A design review of a three-helix minibinder against the bAvd-like domain-containing protein

The surface covered here is built from two stretches of the target, the bAvd-like domain-containing protein: a loop near the start of its chain with the helix that follows it, and one face of a helix much later in the sequence. Greasy side chains sit in the middle of this patch, with lysines, an arginine and a few polar residues around them. The binder is a 67-residue minibinder. No laboratory binding measurements enter this account: the structures and the effects described are all computed.

Target sequence: METEKPKYILLEKTKSLYTMLQPHLDQFPKTAKFTLRARIENTLLDVIKALITQNYAHTDDERKKYVLEAIANAHLLRVLLQQAIIFRYIPYTHGQEIFGLTNQITAIATARYKNLAGEKNEIPPEQDICEMQAIPTQTNEIPAAKNEAISK
Starting binder sequence: NSFSNFTKKDLKKAKKKVKKLINSAESDEERDFYSSILDMLDYYLDFEGVEGIEPEFEEYLEIILKR

Predicted starting complex, target first:
């Protein structure tokens, strides 16, 4: 029956990224401890802080400002993580998982920013492979409605 | 365009229901929770790289869509 208290999903994902990064940051060389490692950790904490702050803001204008701050810091975090991959401080195989979560956090925050700004945009057709209208990455139980073969 | 058990039509239907839940929420905590679900729905509808819906979120969708 555990706790069922409401969760702010974006903040929880950002906290998960923080946890995911810790063992990798521990592997950084000592020479990077006060430079790239510190910058990555502080930038991620700045994302967390901005998300906490916007949740308690009193107006939507204040919320938009803090959400935008979170977005900017998430983009900076991605750049710093790319450097960590380039320097081989983080193995490439783990980088894909880390970037996947970082990109997800950024995209969710962007969706929140658009909602606060009153931009109820339709889903743009950004499928660059094909407008496969629906080509799935394939599963073994595709309903007939999703069975059109689409390749790009 | 994912392997999800939920189609884009399902996600749009869930979005409409979640907006109603936001409007009828009785506490700030409940409203914030539903708002975070709405943000996830927009993410899944908008982000072209998504390959599937996370299992924890599928549980929310099943409840919202009463499956």
């Amino acid at each position: 029956m555990e706790t069922e208290k409401p969760k702010y999903i974006l903040l929880e994902k950002t906290k998960s990224l923080y946890t995911m990064l810790q063992p990798h940051l521990d592997q950084f060389p000592k020479t990077a401890k006060f430079t790239l490692r510190a910058r990555i950790e502080n930038t991620l904490l700045d994302v967390i802080k901005a998300l906490i702050t916007q949740n308690y803001a009193h107006t939507d204008d204040e919320r938009k400002k803090y959400v935008l701050e979170a977005i900017a810091n998430a983009h900076l975090l991605r750049v710093l993580l790319q450097q960590a991959i380039i320097f081989r401080y983080i193995p490439y195989t783990h980088g894909q998982e880390i970037f996947g979560l970082t990109n997800q956090i950024t995209a969710i925050a962007t969706a929140r920013y658009k909602n606060l700004a009153g931009e109820k945009n339709e889903i743009p057709p950004e499928q660059d492979i094909c407008e496969m209208q629906a080509i799935p990455t394939q599963t073994n139980e595709i309903p007939a409605a999703k069975n059109e073969a689409i390749s790009k | 365009n994912s392997f999800s058990n939920f189609t884009k039509k399902d996600l749009k239907k869930a979005k409409k229901k979640v907006k109603k839940l936001i409007n009828s929420a009785e506490s700030d905590e409940e409203r914030d929770f539903y708002s975070s679900i709405l943000d996830m729905l927009d993410y899944y509808l908008d982000f072209e790289g998504v390959e599937g819906i996370e299992p924890e979120f599928e549980e929310y969708l099943e409840i919202i869509l009463k499956r």

In the starting design, the binder's second helix does most of the work. Its F33 lies against target P6 and K7, and its S36 hydrogen-bonds to the backbone of K7 while touching Y8 and I9. M40 sits among I9, K13 and I108, Y43 covers Q104, A107 and I108, and F47 rests on A107. The polar contacts come from D39, which forms a salt bridge with R112 and a hydrogen bond to N115, from D42, which also hydrogen-bonds to N115, and from E54, in the loop after the helix, which pairs with K13 and hydrogen-bonds to Q104. This starting design is the first parent.

The first design carries two replacements on the binder's second helix, I37M and D39Y. It ranks far worse than the parent, which stays in place. I37 makes only slight contact with target I9, whereas D39 holds both R112 and N115. With the two changes together, the model finds no placement it trusts. A likely reason is that tyrosine has no negative charge to offer R112, though the pair does not show how much I37M contributes.

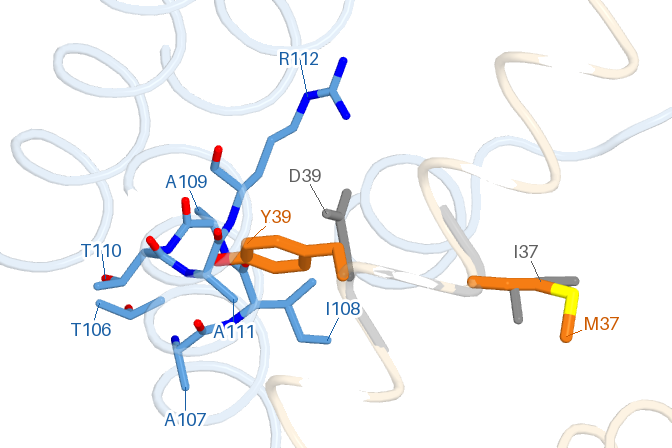
Close-up of D39Y and I37M laid onto the earlier design's pose, near target residues I108, A111 and R112, with the old side chains gray, the new ones orange and the target blue. The close-ups each come from a single predicted structure, whose polar contacts are dashed; the text goes by what most predictions agree on, which may be fewer bonds.

The next design combines D42E and L45G, and the calculation strongly disfavors it, so the parent is unchanged. D42 hydrogen-bonds to target N115, while L45 has no lasting contact with the target. No dependable pose comes back. Glutamate keeps the charge of aspartate but is longer, and glycine tends to loosen a helix; the latter may matter more here, but the two are not separated.

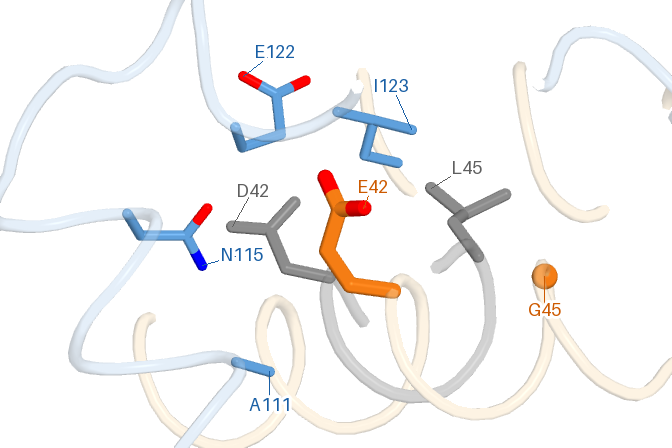
Close-up of D42E and L45G, with target residues A111, N115, E122 and I123 drawn.

F47V, near the end of the second helix, is then paired with I63E on the third helix. This design is expected to be a stronger binder and becomes the new parent. V47 still rests on target A107, as F47 did, and position 63 has no steady target contact before or after. The whole binder shifts slightly in its pose. The contacts do not explain the gain, and it cannot be assigned to either replacement.

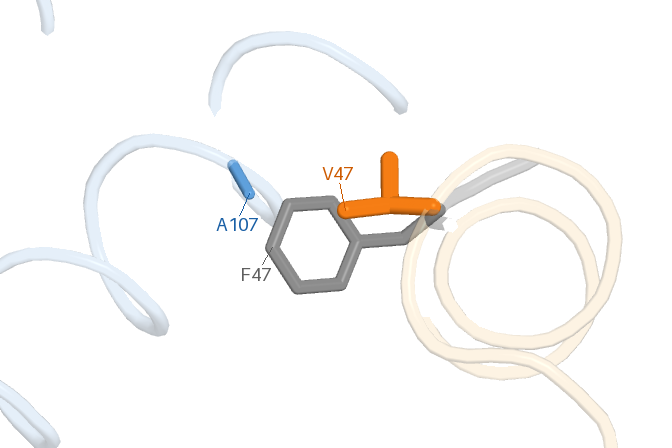
Close-up of F47V beside target residue A107.

From this parent, V47F restores the original phenylalanine and is joined by Y60F on the third helix. Predicted affinity falls sharply, and the parent is kept. F47 touches both A107 and T110 of the target, slightly more than V47 does. Y60, however, lies on I9, and F60 turns up against M1 instead. The lost contact with I9 may be part of the cost, but the contacts alone do not account for so large a drop.

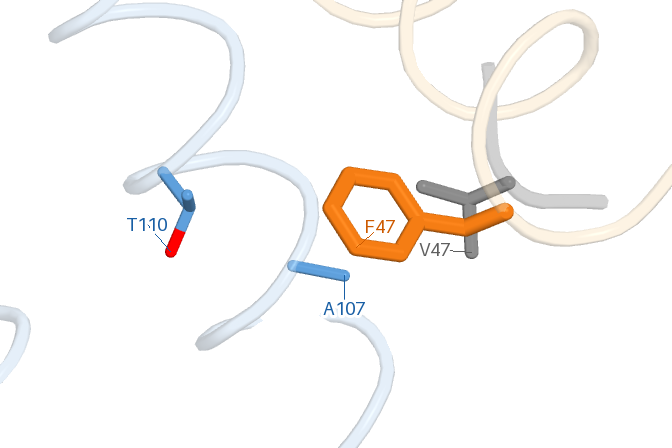
Close-up of V47F, with target residues A107 and T110 drawn.

L38Y and D42Y put two tyrosines on the second helix. The design ranks about level with the parent, which remains the reference. Y38 now packs against target N115, which L38 only grazes. Y42 gives up the hydrogen bond to N115 and lies on A111 and K114, and elsewhere E54 loses its hydrogen bond to Q104. The added aromatic contact and the lost polar contacts may roughly cancel.

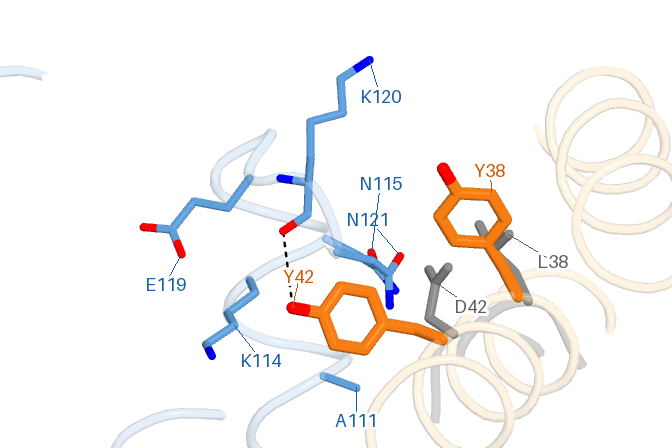
Close-up of D42Y and L38Y, near target residues A111, K114 and N115.

K19A on the first helix and F57Y on the third come next. Together they are expected to reduce affinity severely, and the parent does not change. K19 has no steady contact with the target, but F57 packs on I9. The variant gives no reliable pose. Tyrosine adds a polar hydroxyl to a ring that lies against a greasy isoleucine, which may be unwelcome, although K19A could also play a part.

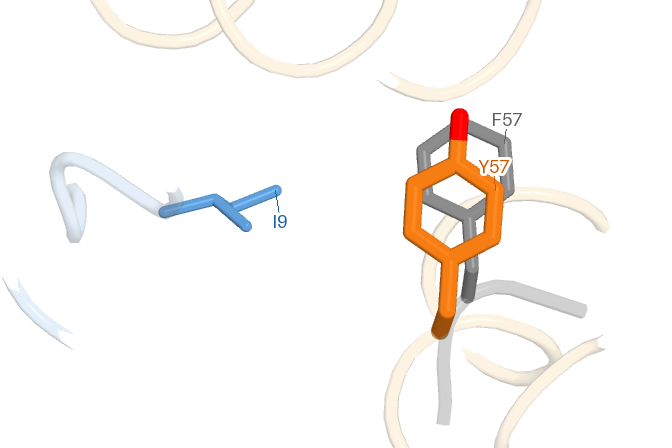
Close-up of F57Y beside target residue I9.

Another design pairs Y43Q with E54L. It ranks far worse, leaving the parent where it is. Y43 covers target Q104, A107 and I108, and E54 forms the salt bridge with K13 and the hydrogen bond to Q104. No trustworthy placement is found once both are replaced. The likely trouble is that glutamine gives up an aromatic ring over a greasy patch just as leucine gives up the charge facing K13.

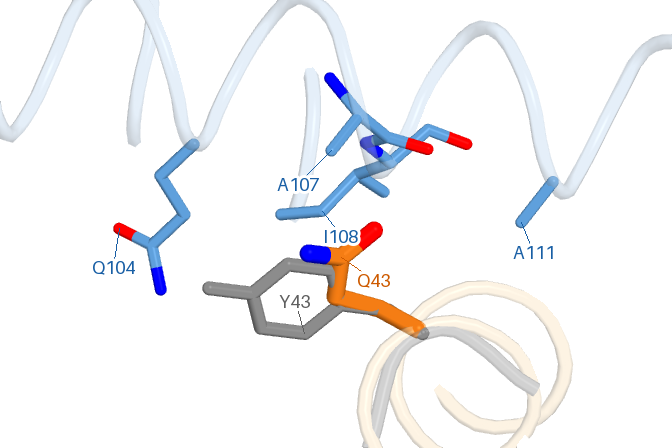
Close-up of Y43Q laid onto the earlier design's pose, near target residues Q104, A107, I108 and A111.

D32S and E54R are made together in the design that follows. The calculation disfavors it by a wide margin, and the parent carries on. D32 makes only light contact with target Y8 and N55, so E54 is the larger stake. The model again fails to settle on a pose. Arginine would bring a positive charge toward K13 where a negative one had paired with it, which probably hurts.

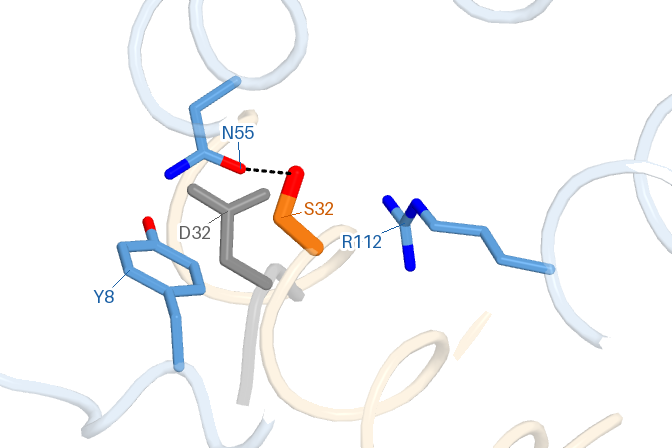
Close-up of D32S, with target residues Y8, N55 and R112 drawn.

F33Y is tried alongside E54D, a change that keeps the acid but shortens it. Predicted affinity drops steeply, so the parent holds. Y33 still lies on target P6, as F33 does. D54 keeps the salt bridge with K13 but no longer hydrogen-bonds to Q104. The shorter side chain may be unable to serve both partners, though this design alone does not clear F33Y of blame.

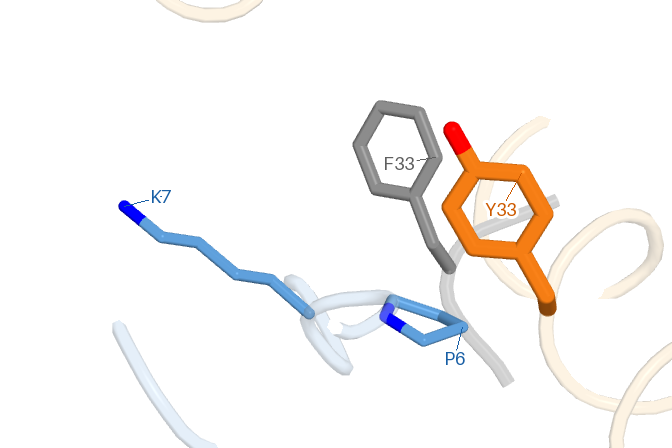
Close-up of F33Y, near target residues P6 and K7.

V47I and E54S form the next pair. The result is expected to be a far weaker binder, and the parent is not displaced. V47 rests on target A107, and isoleucine there is only a little larger. Serine at 54 is short and uncharged, so it cannot form a salt bridge with K13. That loss is the more plausible reason that no confident placement emerges.

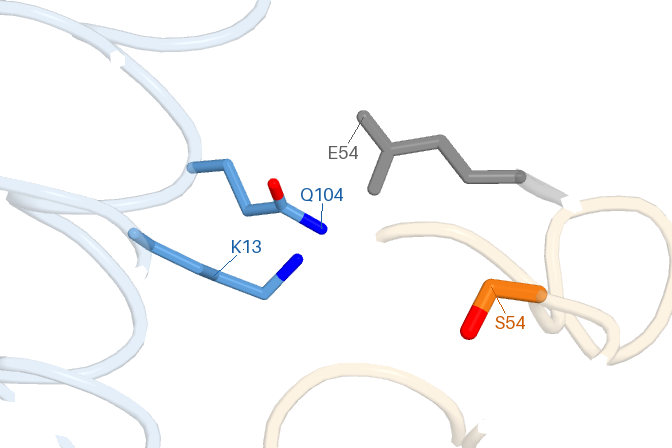
Close-up of E54S, with target residues K13 and Q104 drawn.

M40H is combined with E54K. This design ranks worse, and the parent is retained. The binder takes up a different pose, in which H40 touches target P6 and I9 and hydrogen-bonds to the backbone of K7, whereas M40 packs among I9, K13 and I108. K54 has no steady contact at all. Like charges on K54 and K13 probably push the two apart, and the new histidine contacts do not make up the difference.

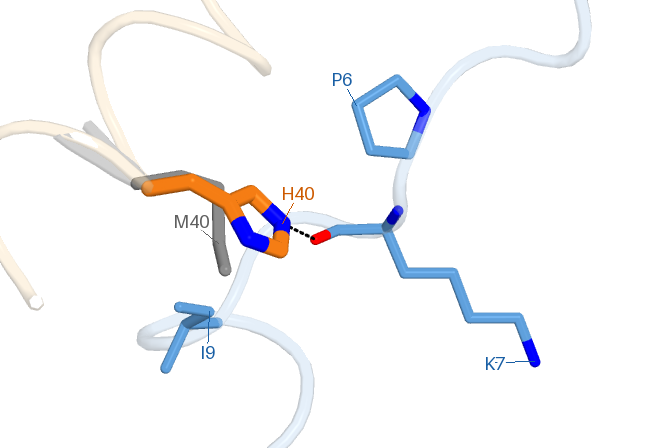
Close-up of M40H, with the old binder laid onto the new pose and target residues P6, K7 and I9 drawn.

K8E on the first helix goes with F33R on the second. The calculation finds little to choose between this design and the parent, which is kept. Position 8 has no steady target contact with either residue, and R33 still lies against P6 as F33 does. The pose shifts a little, and S36 loses its contact with I9. Arginine's long side chain can apparently stand in for phenylalanine against the proline.

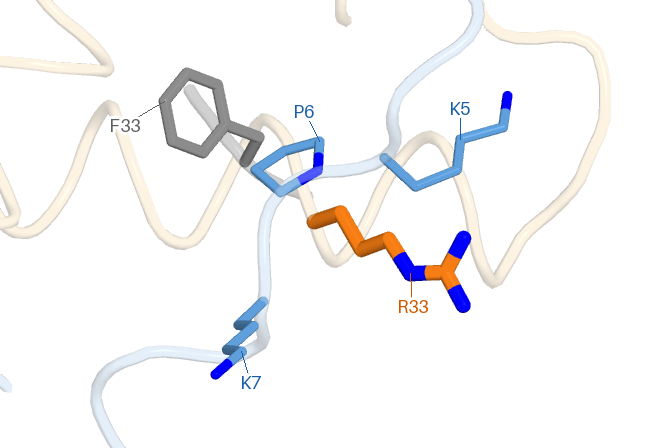
Close-up of F33R, near target residues K5, P6 and K7.

R31E is then paired with F33V. The design is strongly disfavored by the calculation, and nothing is carried forward. R31 sits near the target's R63, a like charge, so glutamate looks sensible on paper. F33 packs on P6, and valine offers a smaller surface without the ring. The pose is not resolved with any confidence; the loss of bulk at 33 is a possible cause, not an isolated one.

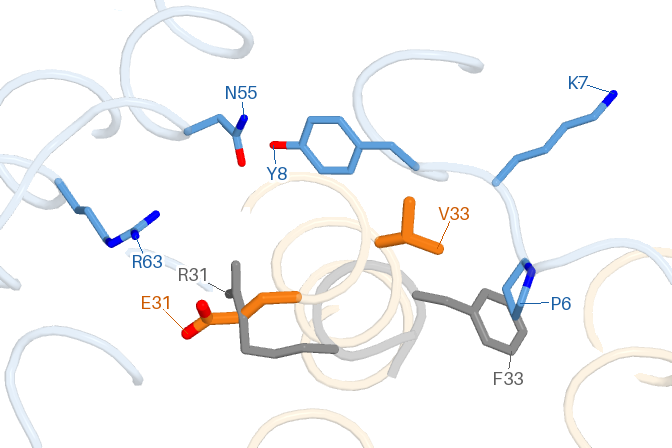
Close-up of F33V and R31E, near target residues P6, K7, Y8, N55 and R63.

S36I and D39E change two neighbors on the same helical face. Predicted affinity falls a long way, and the parent stays. S36 lies on target Y8 and I9, while D39 pairs with R112 and hydrogen-bonds to N115. No believable placement remains. Since glutamate keeps the negative charge, the extra length at 39 or the extra bulk at 36 may be what does not fit.

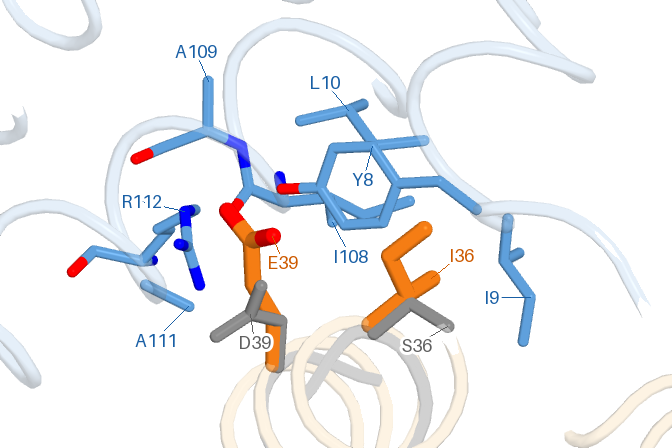
Close-up of D39E and S36I laid onto the earlier design's pose, with target residues Y8, I9 and R112 among those drawn.

F33Y returns, this time with D42S. The design ranks far better and becomes the new parent. Y33 hydrogen-bonds to target K5 and packs on K7, where F33 lay on P6. S42 keeps the hydrogen bond to N115 without the charge of D42. On the third helix, Y60 now packs on K5 and hydrogen-bonds to the backbone of P6, and E63 forms a salt bridge with K5. S36 loses its packing on I9 and V47 its contact with A107. The new polar contacts around K5 probably outweigh those losses, but the shares of the two replacements remain unknown.

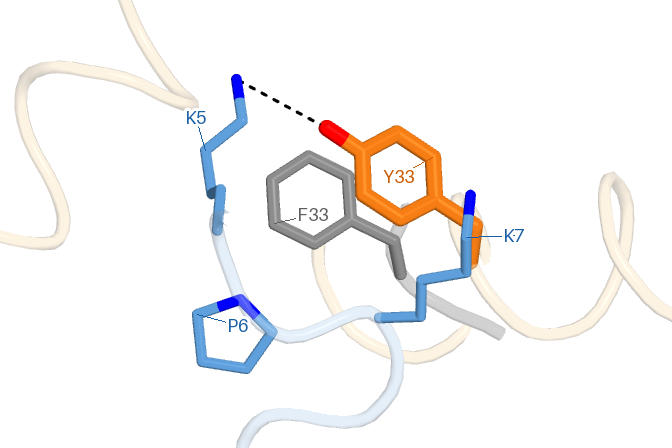
Close-up of F33Y, with target residues K5, P6 and K7 drawn.

N23K, on the first helix, and L65F, on the third, are made on this new parent. The pair leaves the prediction essentially unchanged, and the parent is kept. Neither position has a steady target contact before or after, which fits the flat result.

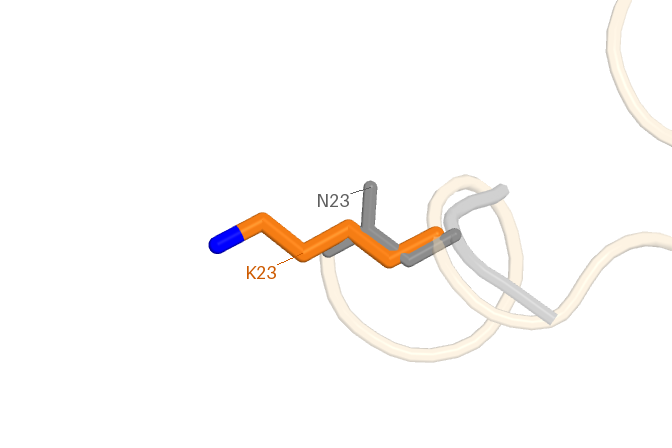
Close-up of N23K, where no target residue is close enough to be drawn.

N23K appears again, now with Y33R. This design is expected to be a weaker binder, so the parent is not replaced. R33 barely reaches target P6, and Y33's contacts with K5 and K7 are gone. Y60 also loses its contact with K5 and its hydrogen bond to the backbone of P6, and E63 loses its salt bridge with K5; the only gain is E29 packing on P6. N23K changed little in the previous design, so Y33R is the likelier cause, perhaps because arginine's positive charge sits poorly beside two lysines.

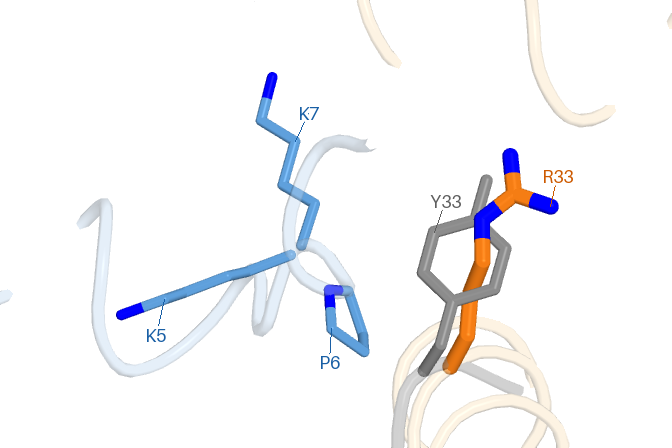
Close-up of Y33R, near target residues K5, P6 and K7.

E29D and E62D each shorten an acid by one carbon. Predicted affinity stays about the same, and the parent stands. D29 packs on target K7 and forms a salt bridge with it, which E29 does not, while position 62 touches nothing steadily in either form. The added salt bridge brings no visible benefit, and the contacts do not say why.

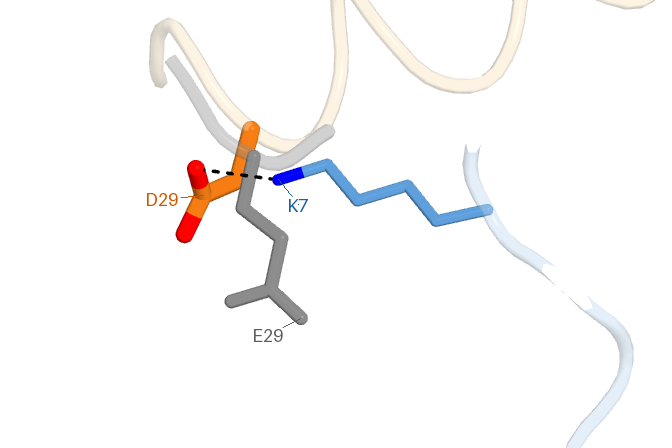
Close-up of E29D beside target residue K7.

The best design overall is therefore the parent that came from F33Y with D42S. It differs from the starting design at four positions, F33Y, D42S, F47V and I63E, and is predicted to bind far better than that starting point, with a confident modelled interface.

Final binder sequence: NSFSNFTKKDLKKAKKKVKKLINSAESDEERDYYSSILDMLSYYLDVEGVEGIEPEFEEYLEEILKR

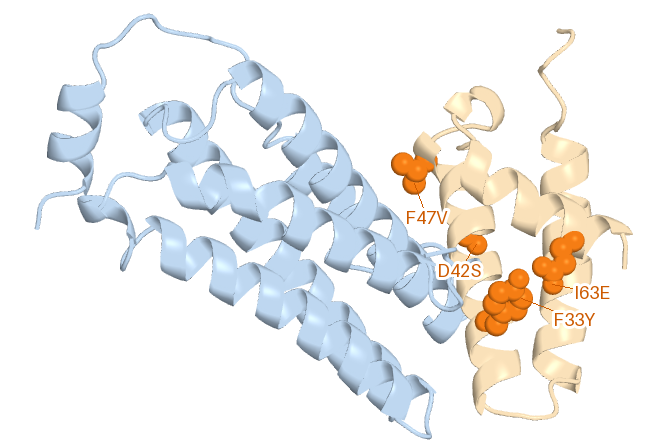
The whole final complex, with the target in pale blue, the binder in pale orange and the side chains that differ from the starting design as orange spheres.

What this target wants, as far as the predictions go, is a binder whose second helix lies along the patch with greasy and aromatic side chains at its center and acids facing the target's basic residues. At the center, the predictions favor keeping M40 against I9, K13 and I108, Y43 over Q104, A107 and I108, and F57 on I9; every design that changes one of these ranks lower, though always with a second replacement present.

Among the charged contacts, E54 has the most consistent case. Leucine, arginine, aspartate, serine and lysine all rank worse there, each with a different partner, so a glutamate that reaches both K13 and Q104 is the safest choice. D39, facing R112 and N115, also looks worth keeping, since neither tyrosine nor glutamate is tolerated in the pairs tried.

At position 33, the predictions favor tyrosine when serine is at 42. Arginine ranks level with phenylalanine in one setting but below tyrosine in another, and valine appears only in a failing pair. Tyrosine also appears in a poor design, but there E54 is shortened too. Position 42 seems to want a small polar residue that can hydrogen-bond to N115; tyrosine is neutral in its pair, and glutamate fails alongside a glycine. On the third helix, Y60 and E63 are worth keeping for their contacts with K5 and P6, while valine at 47 is reasonable but unproven on its own.

The things to avoid are positive charge facing K13, extra positive charge beside K5 and K7, and the loss of ring or bulk at the greasy center. Positions that do not touch the target, such as 23 and 65, offer little to gain. Most of these lessons come from paired replacements, so testing the changes one at a time would be the most useful next step.